The target was a DUF2283 domain-containing protein from Polycladomyces.

Target sequence: MKAQVTYDDYAGMGYIYFTPPTPGCVVKTVELEVNSDLMLDFDRNGRLVGIELGGKTSDRLKEWAGRNHIFEKHFHHDKGYFFRFMMTDLPHTLQYAVVEHVVFHFKDDRYNDFIGIDLYDIDQYSESFLVGN

Starting antibody Fv, numbered sequentially along each chain: VH: EVQLQESGPSLVKPSQTLSLTCSVTGDFSDDDSWSWIRKFPGNKLEYMGYIVDPIRIYYHPSLKSRISITRDTSKNQYYLQLNSVTTEDTATYYCASLSRNVWGAGTTVTVSS VL: DIVLTQSPATLSVTPGDSVSLSCRASQSVSMYIHWYQQKSHESPRLLIKYASTLESGIPSRFSGSGSGTDFTLSINSVETEDFGMYFCQQTYLRSFTFGGGTKLEIK

Here is the predicted structure of the unmutated complex.
């Protein structure tokens, strides 16, 4: 079974899958505006299906390589349910970036220290893939 | 163990599309990354891009407007297409798995009228 | 993009000499420098990964050092099979830039 988190030690690049990969599903790849080392892969319906992290942005992800079911289900009083992955406990989150219904969390004010992601459009994702329930 | 072999034309005319095939044999996985690299006359190496099965593709920015890297899963083949070639594209082309440290033997392509 | 400057461009030596080849990056690449050897009509051969880790099957006379922007490949007691081109490559940024190379040739 393919792991949800992969890390390429040769390149220092990590990847997080949000959906089981299928051939040809990615039709668009864009850089995150605030951090060009974070690449966003979208399918034909505009769903974010995975992200690739390079350079310093990938540093924390290395210890997560090989893991599955890394998300937890949470509730926001204004936006409803969402899936959250956080690599650090209780950070004072300094900055975040929003792309569509996705929130990227950073520990630093220059958007280099990526620490987590929230997926708010939960009907687009499989809870059993992300959370394992 | 994995083995790679490049194939394609040795001569291509300017303005045409260069098309190369990388054939993969052995024990490999969908997680493997397949790179294209070329060596110019004068012994300069240029990284061109990669594909990771089934969904991840990267192109070097200097080539992004002209390059395409694709896969045929039924044949265990990966393809390089380079559009609108000039004599500056004359090089030996390699496919490689850098993480596995496996390289093809290379194929020399001359772009000339 | 990152530029990797290798020096010297050519190094002429006698077998048995010990040599050092330099690779300097235009910005920090941490430890993500790899060293390749390429002989005429052969594919590149990985020698050192992550600045200092010797690849399996490579003779111990090869070693690497450095971090950040300054990196060195050392060959202790050059053998006749060692002549050829040597390239550094960075994989810190996705461009995976190669250096311009150092030619190691017999004096």
């Amino acid at each position: 079974m393919k792991a949800q988190v992969t890390y390429d030690d040769y390149a220092g690049m990590g990847y997080i899958y949000f959906t089981p990969p299928t051939p040809g599903c990615v039709v668009k790849t864009v850089e995150l505006e605030v951090n060009s080392d974070l690449m966003l892969d979208f399918d034909r319906n505009g769903r974010l299906v995975g992200i690739e992290l390079g350079g310093k942005t990938s540093d924390r992800l290395k210890e997560w390589a090989g893991r599955n079911h890394i998300f937890e289900k949470h509730f926001h009083h204004d936006k409803g349910y969402f899936f959250r992955f956080m690599m650090t406990d209780l950070p004072h989150t300094l900055q975040y970036a929003v792309v569509e219904h996705v929130v990227f969390h950073f520990k630093d004010d220059r958007y280099n220290d990526f620490i987590g992601i929230d997926l708010y459009d939960i009907d687009q994702y499989s809870e059993s893939f992300l959370v394992g329930n | 163990e994995v083995q790679l072999q490049e194939s394609g034309p040795s001569l291509v005319k300017p303005s045409q599309t260069l098309s190369l095939t990388c054939s993969v044999t052995g024990d490999f996985s969908d997680d493997d990354s397949w790179s294209w690299i070329r060596k110019f006359p004068g012994n300069k190496l240029e990284y061109m891009g990669y594909i990771v099965d089934p969904i991840r593709i990267y192109y070097h920015p200097s080539l992004k407007s002209r390059i395409s890297i694709t896969r045929d899963t039924s044949k265990n083949q990966y393809y390089l297409q380079l559009n609108s070639v000039t004599t500056e594209d004359t090089a030996t082309y390699y496919c490689a798995s850098l993480s596995r440290n496996v390289w093809g033997a290379g194929t020399t392509v001359t772009v000339s009228s | 993009d990152i530029v990797l400057t290798q020096s010297p461009a050519t190094l002429s030596v006698t077998p048995g000499d010990s040599v050092s080849l330099s690779c300097r990056a235009s910005q920090s690449v941490s430890m993500y420098i790899h060293w390749y050897q390429q002989k005429s009509h052969e594919s590149p051969r990985l020698l050192i990964k992550y600045a200092s880790t010797l690849e399996s099957g490579i003779p111990s006379r090869f070693s690497g050092s450095g971090s950040g922007t300054d990196f060195t490949l050392s060959i202790n007691s050059v053998e006749t099979e060692d002549f050829g081109m040597y390239f550094c490559q960075q994989t810190y940024l996705r461009s995976f830039t190669f250096g311009g190379g150092t030619k190691l040739e017999i004096k």

All structures and effects on binding described here were computational predictions, not measurements.

## Trial 1: VL 34

The first mutation was VL histidine 34 to valine. The predicted verdict was an improved binder. In CDR-L1, His34 had packed against target Tyr10 and hydrogen-bonded to its backbone, whereas valine made no lasting contact. The benefit may have come from adjustments elsewhere: VH Arg56 gained a salt bridge to target Glu52, and VL Tyr32 and Arg94 gained hydrogen bonds to target Tyr7 and the Asp37 backbone, respectively. This variant became the template.

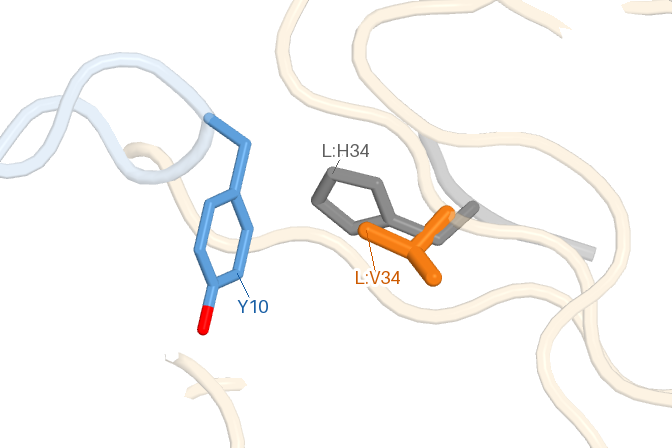
VL histidine 34 to valine beside target Tyr10, with the old side chain gray, the new one orange and target residues blue. In every panel, a dashed line is a polar contact in that particular model; the discussion ignores those that don't recur across predictions.

## Trial 2: VH 54 and VL 92

For VH proline 54 to alanine with VL tyrosine 92 to arginine, the computed result was a loss of binding relative to the template. Pro54, in CDR-H2, had rested on the target's Pro21, Thr22 and Pro23 loop, and alanine reached only Pro23. In CDR-L3, Tyr92 had packed and hydrogen-bonded at target Gly55 and Lys56; arginine traded this for a salt bridge to target Asp37. Either loss of packing could have been responsible.

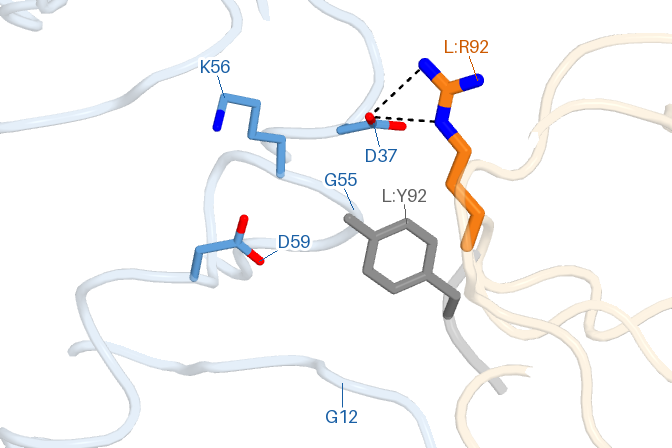
VL tyrosine 92 to arginine, with target Asp37, Gly55 and Lys56.

## Trial 3: VH 33, VL 32 and VL 92

After VH serine 33 to glutamine, VL tyrosine 32 to arginine and VL tyrosine 92 to arginine, the antibody was predicted to bind more loosely. Gln33 only grazed the target. Arg32 paired with target Asp59, but gave up tyrosine's hydrogen bond to target Tyr7 and kept only Gly12 of its packing along target Asp9 to Gly12. Arg92 again paired with target Asp37. The salt bridges apparently did not repay the lost aromatic contacts.

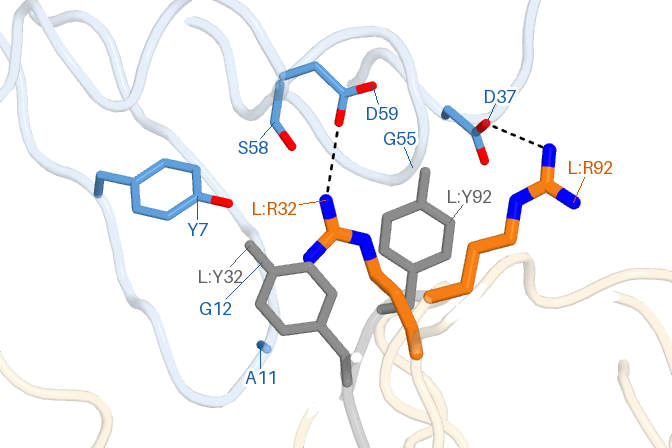
VL tyrosines 32 and 92 to arginine, with target Tyr7, Gly12, Asp37, Gly55 and Asp59.

## Trial 4: VH 55, VL 32 and VL 34

Once VH isoleucine 55 to arginine, VL tyrosine 32 to arginine and VL valine 34 to histidine were introduced, the antibody became a far weaker binder in the model. Ile55, in CDR-H2, had sat in a largely hydrophobic patch of target Tyr15, Tyr17, Pro21, Cys25 and Val26. The variant could not be placed reliably, so no new contacts were available to explain the drop.

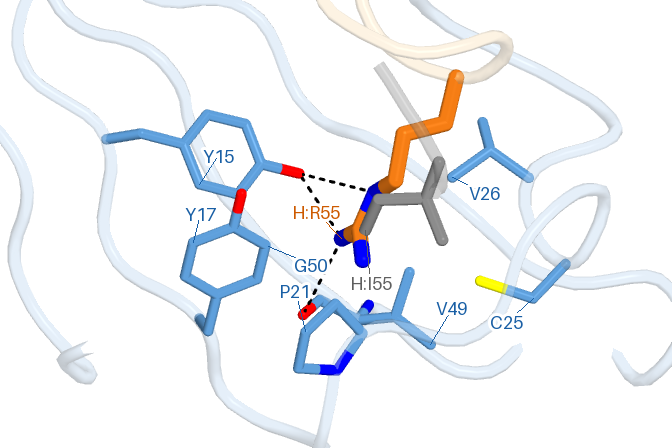
VH isoleucine 55 to arginine, with target Tyr15, Tyr17, Pro21, Cys25 and Val26.

## Trial 5: VH 55 and VL 34

With VH isoleucine 55 to arginine and VL valine 34 to histidine, predicted binding weakened sharply. The complex was again uncertain, this time with VL Tyr32 intact. Since His34 merely restored the starting residue, Arg55 seemed poorly tolerated in this background.

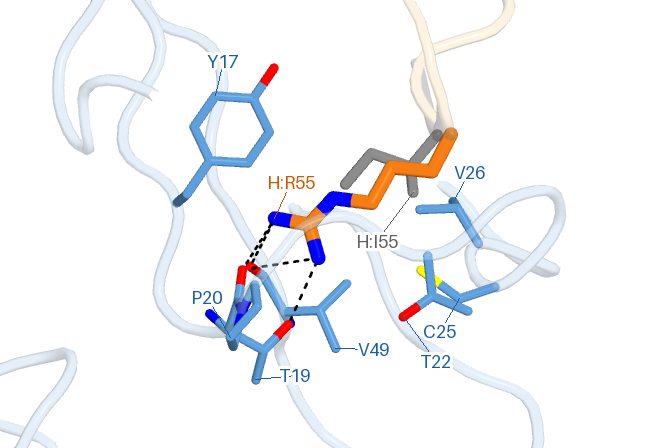
VH isoleucine 55 to arginine, with target Tyr17, Thr19, Pro20 and Val49.

## Trial 6: VH 31, VH 98 and VL 92

This trial combined VH aspartate 31 to glutamate, VH leucine 98 to valine and VL tyrosine 92 to isoleucine. The computed verdict was a severely impaired binder. Asp31 had formed a salt bridge with target Lys2, Leu98 had brushed target Tyr10, and Tyr92 had lain against target Gly55 and Lys56. No dependable structure emerged, and the cause remained unclear.

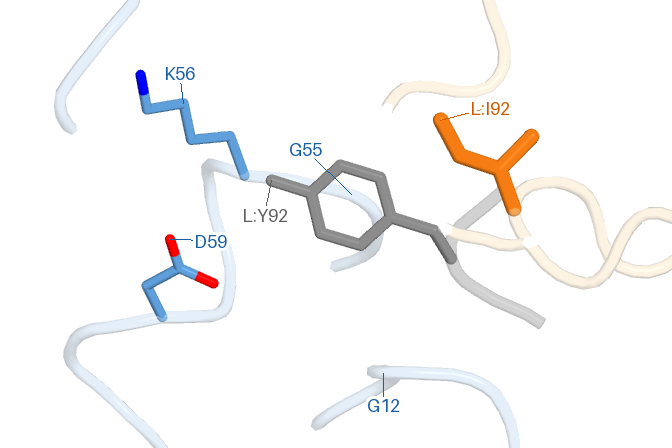
VL tyrosine 92 to isoleucine, with target Gly55 and Lys56.

## Trial 7: VH 98, VH 100 and VL 32

For VH leucine 98 to arginine, VH arginine 100 to lysine and VL tyrosine 32 to aspartate, the result was a large predicted loss. The two CDR-H3 residues had contributed little direct contact. Aspartate removed a well-packed ring and put negative charge where target Asp9 had been close, a plausible penalty that could not be checked without a reliable complex.

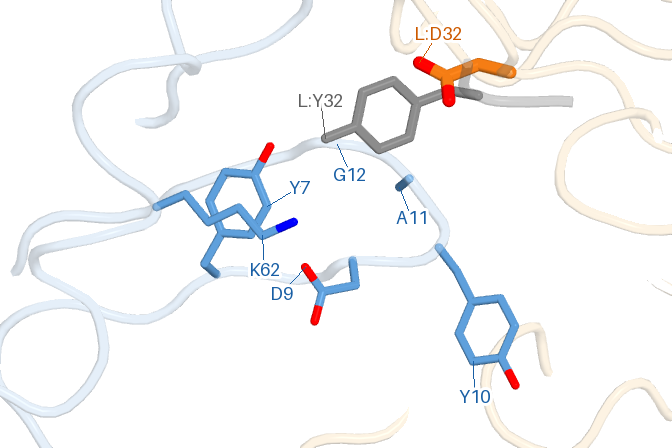
VL tyrosine 32 to aspartate, with target Tyr7, Asp9, Tyr10, Ala11 and Gly12.

## Trial 8: VL 50 and VL 92

After VL tyrosine 50 to glutamine and VL tyrosine 92 to methionine, the antibody was expected to bind less tightly. In CDR-L2, Gln50 turned a marginal contact into a hydrogen bond with the target Asp9 backbone. Met92, however, only skimmed target Gly54 and Gly55. A flat ring may suit this exposed stretch of backbone better than a flexible chain.

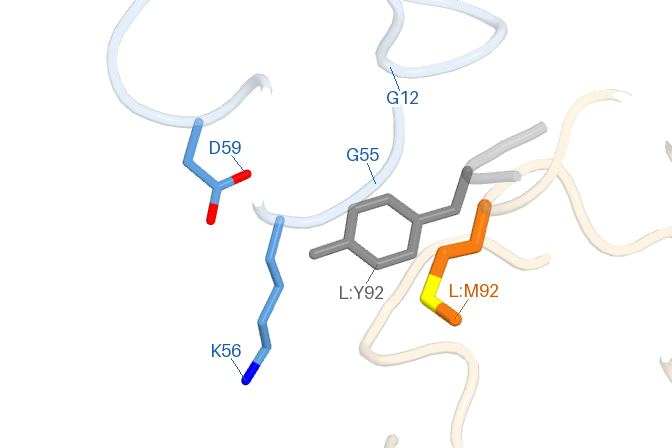
VL tyrosine 92 to methionine, with target Gly55 and Lys56.

## Trial 9: VL 96

Once VL phenylalanine 96 to leucine was introduced, the antibody became a weaker predicted binder. Phe96, in CDR-L3, had packed against target Met13, while leucine just brushed target Ala11. VL Tyr32 also lost contacts. Hydrophobicity alone was apparently insufficient without the ring's size and shape.

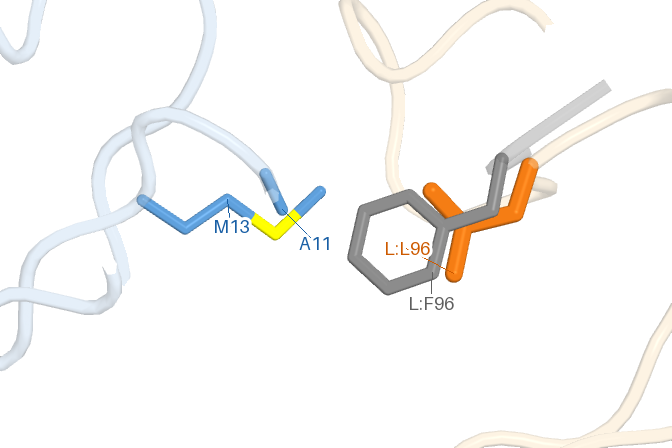
VL phenylalanine 96 to leucine, with target Ala11 and Met13.

## Trial 10: VH 54, VL 32 and VL 34

With VH proline 54 to alanine, VL tyrosine 32 to lysine and VL valine 34 to histidine, modelled binding improved. Ala54 kept all of proline's loop contacts this time, and His34 packed on target Tyr10 again. Lys32 covered less surface than tyrosine but hydrogen-bonded to the backbones of target Gly12 and Gly55, as suits an amine near exposed carbonyls. VH Asp53 gained a salt bridge to target Lys2 and a hydrogen bond to target Tyr17, as it had alongside Ala54 in trial 2. No mutation could be credited alone, and all three entered the template.

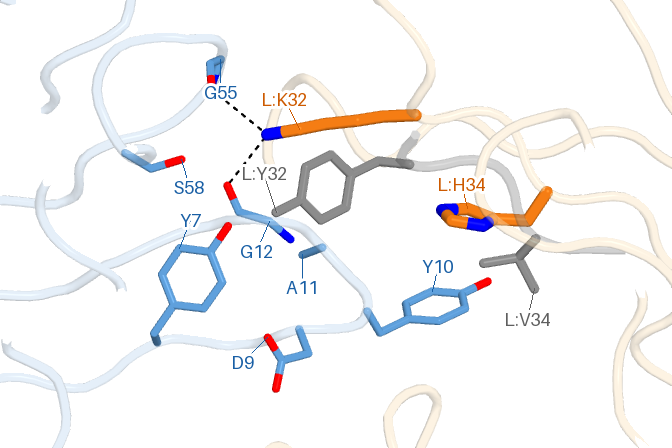
VL tyrosine 32 to lysine and valine 34 to histidine, with target Tyr10, Gly12 and Gly55.

## Trial 11: VH 55 and VL 32

Next came VH isoleucine 55 to arginine with VL lysine 32 to arginine. The predicted verdict was a greatly impaired binder. Ile55's patch had grown to include target Val49, and Lys32 had bridged two target glycines. With both replaced, the binding position was too uncertain to show which change mattered.

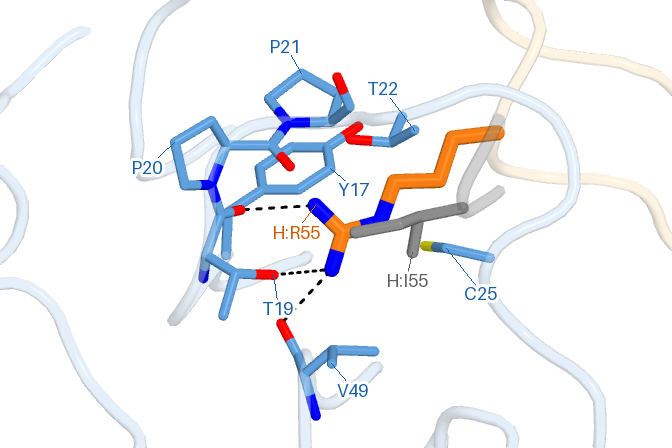
VH isoleucine 55 to arginine, with target Tyr17, Pro21, Cys25 and Val49.

## Trial 12: VH 52, VH 55 and VL 32

For VH valine 52 to isoleucine, VH isoleucine 55 to arginine and VL lysine 32 to arginine, computed binding fell far below the template's. Val52 had only lightly touched target Lys2 and Tyr17. Enlarging it did not rescue the arginine pair, and again no trustworthy complex formed.

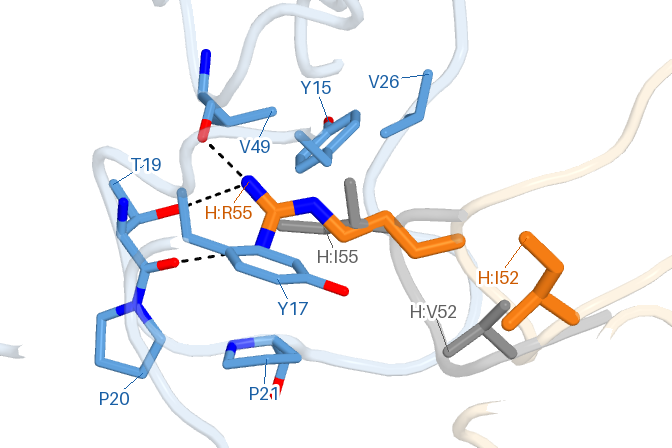
VH valine 52 to isoleucine and isoleucine 55 to arginine, with target Tyr15, Tyr17, Pro21 and Val26.

## Trial 13: VH 55 and VL 29

After VH isoleucine 55 to arginine and VL valine 29 to lysine, the antibody was predicted to bind much more tightly. Arg55 kept all of isoleucine's packing and added hydrogen bonds to target Thr19 and to the backbones of target Thr19, Pro20 and Val49. Arginine can do both because a nonpolar stem carries its polar tip. Lys29, at a position previously out of contact, just reached target Ser36.

The contacts pointed to Arg55, but its earlier failures suggested a dependence on context. Those variants had all lacked VL Lys29 and Lys32, either of which might have mattered. Both mutations joined the template.

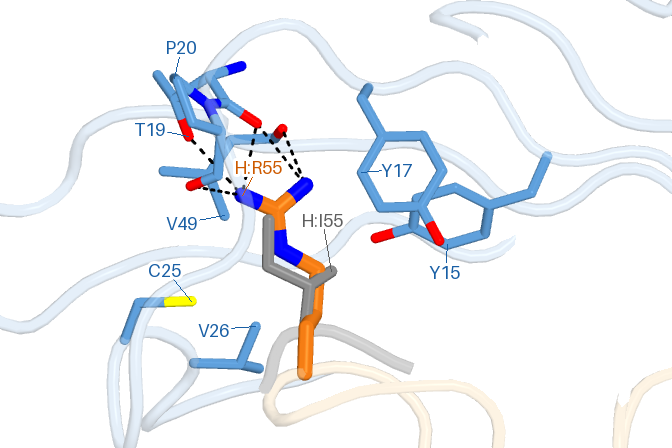
VH isoleucine 55 to arginine, with target Tyr15, Tyr17, Thr19, Pro20 and Val49.

## Trial 14: VH 31

Once VH aspartate 31 to alanine was introduced, predicted binding was neither clearly tighter nor weaker. In CDR-H1, Asp31 had made a salt bridge to target Lys2, hydrogen-bonded to the Ala3 backbone and packed on Thr6. Alanine kept only faint contacts. The bridge may have been dispensable because VH Asp53 also paired with Lys2 in the template, which stayed unchanged.

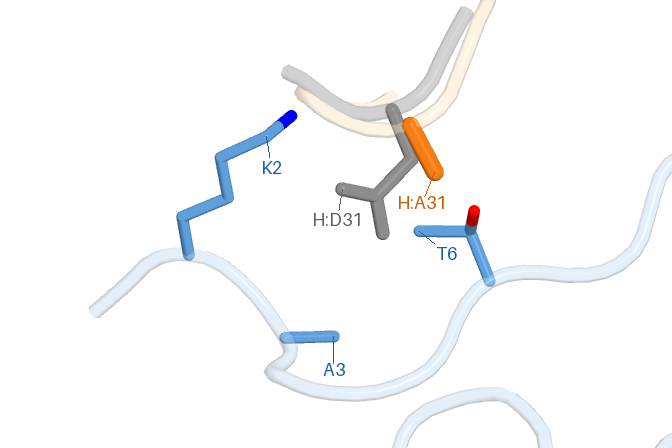
VH aspartate 31 to alanine, with target Lys2, Ala3 and Thr6.

## Trial 15: VL 92

With VL tyrosine 92 to proline, modelled binding weakened greatly. In this template Tyr92 had packed against and hydrogen-bonded to target Asp37. Proline touched target Met13 instead, and neighboring VL Leu93 lost its packing on target Glu52. Proline lacks the ring hydroxyl and restricts the backbone, so it may also have distorted CDR-L3.

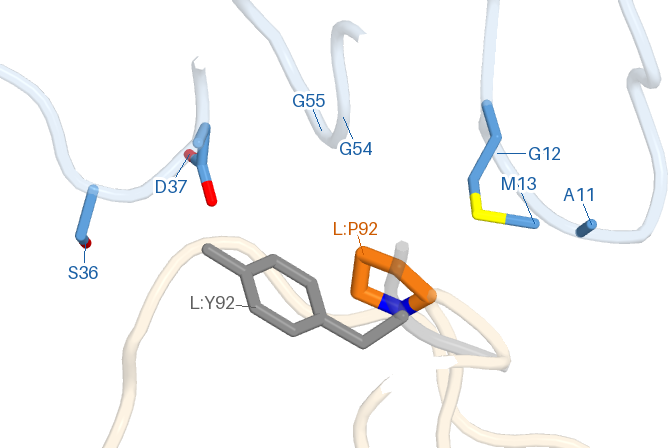
VL tyrosine 92 to proline, with target Met13, Asp37 and Gly55.

## The resulting design

The best design came from trial 13 and was predicted to bind far better than the start. It carried VH Ala54 and Arg55 and VL Lys29 and Lys32, with VL His34 restored.

Final sequence: VH: EVQLQESGPSLVKPSQTLSLTCSVTGDFSDDDSWSWIRKFPGNKLEYMGYIVDARRIYYHPSLKSRISITRDTSKNQYYLQLNSVTTEDTATYYCASLSRNVWGAGTTVTVSS VL: DIVLTQSPATLSVTPGDSVSLSCRASQSKSMKIHWYQQKSHESPRLLIKYASTLESGIPSRFSGSGSGTDFTLSINSVETEDFGMYFCQQTYLRSFTFGGGTKLEIK

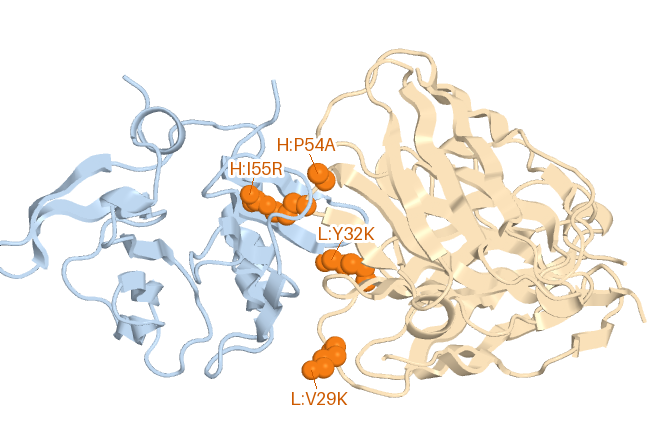
The final complex, with the target pale blue, the binder pale orange and side chains that differ from the start as orange spheres.

The predictions favored two main contact regions. At the target's Tyr15, Tyr17 and Thr19 to Val26 surface, they favored a VH 55 side chain that both packed and reached backbone carbonyls, although arginine succeeded only alongside VH Ala54 and VL Lys29 and Lys32. Nearby, VH Asp53 and Arg56 hydrogen-bonded to target Tyr17, and Asp53 supplied negative charge for target Lys2, while VH Asp31 appeared optional.

In the second region, the target's Asp9 to Gly12 stretch was held by packing and hydrogen bonds from VL His34, Tyr36, Tyr50, Gln89 and Thr91, centered on target Tyr10. Beside it, the predictions favored lysine at VL 32 and aromatic rings at VL 92 and 96, with VL Arg94 pairing with target Asp41 and Glu52. They disfavored leucine at VL 96 and proline at VL 92. Every variant that replaced VL Tyr92, or put arginine or aspartate at VL 32, was predicted to lose binding, though most carried other mutations too.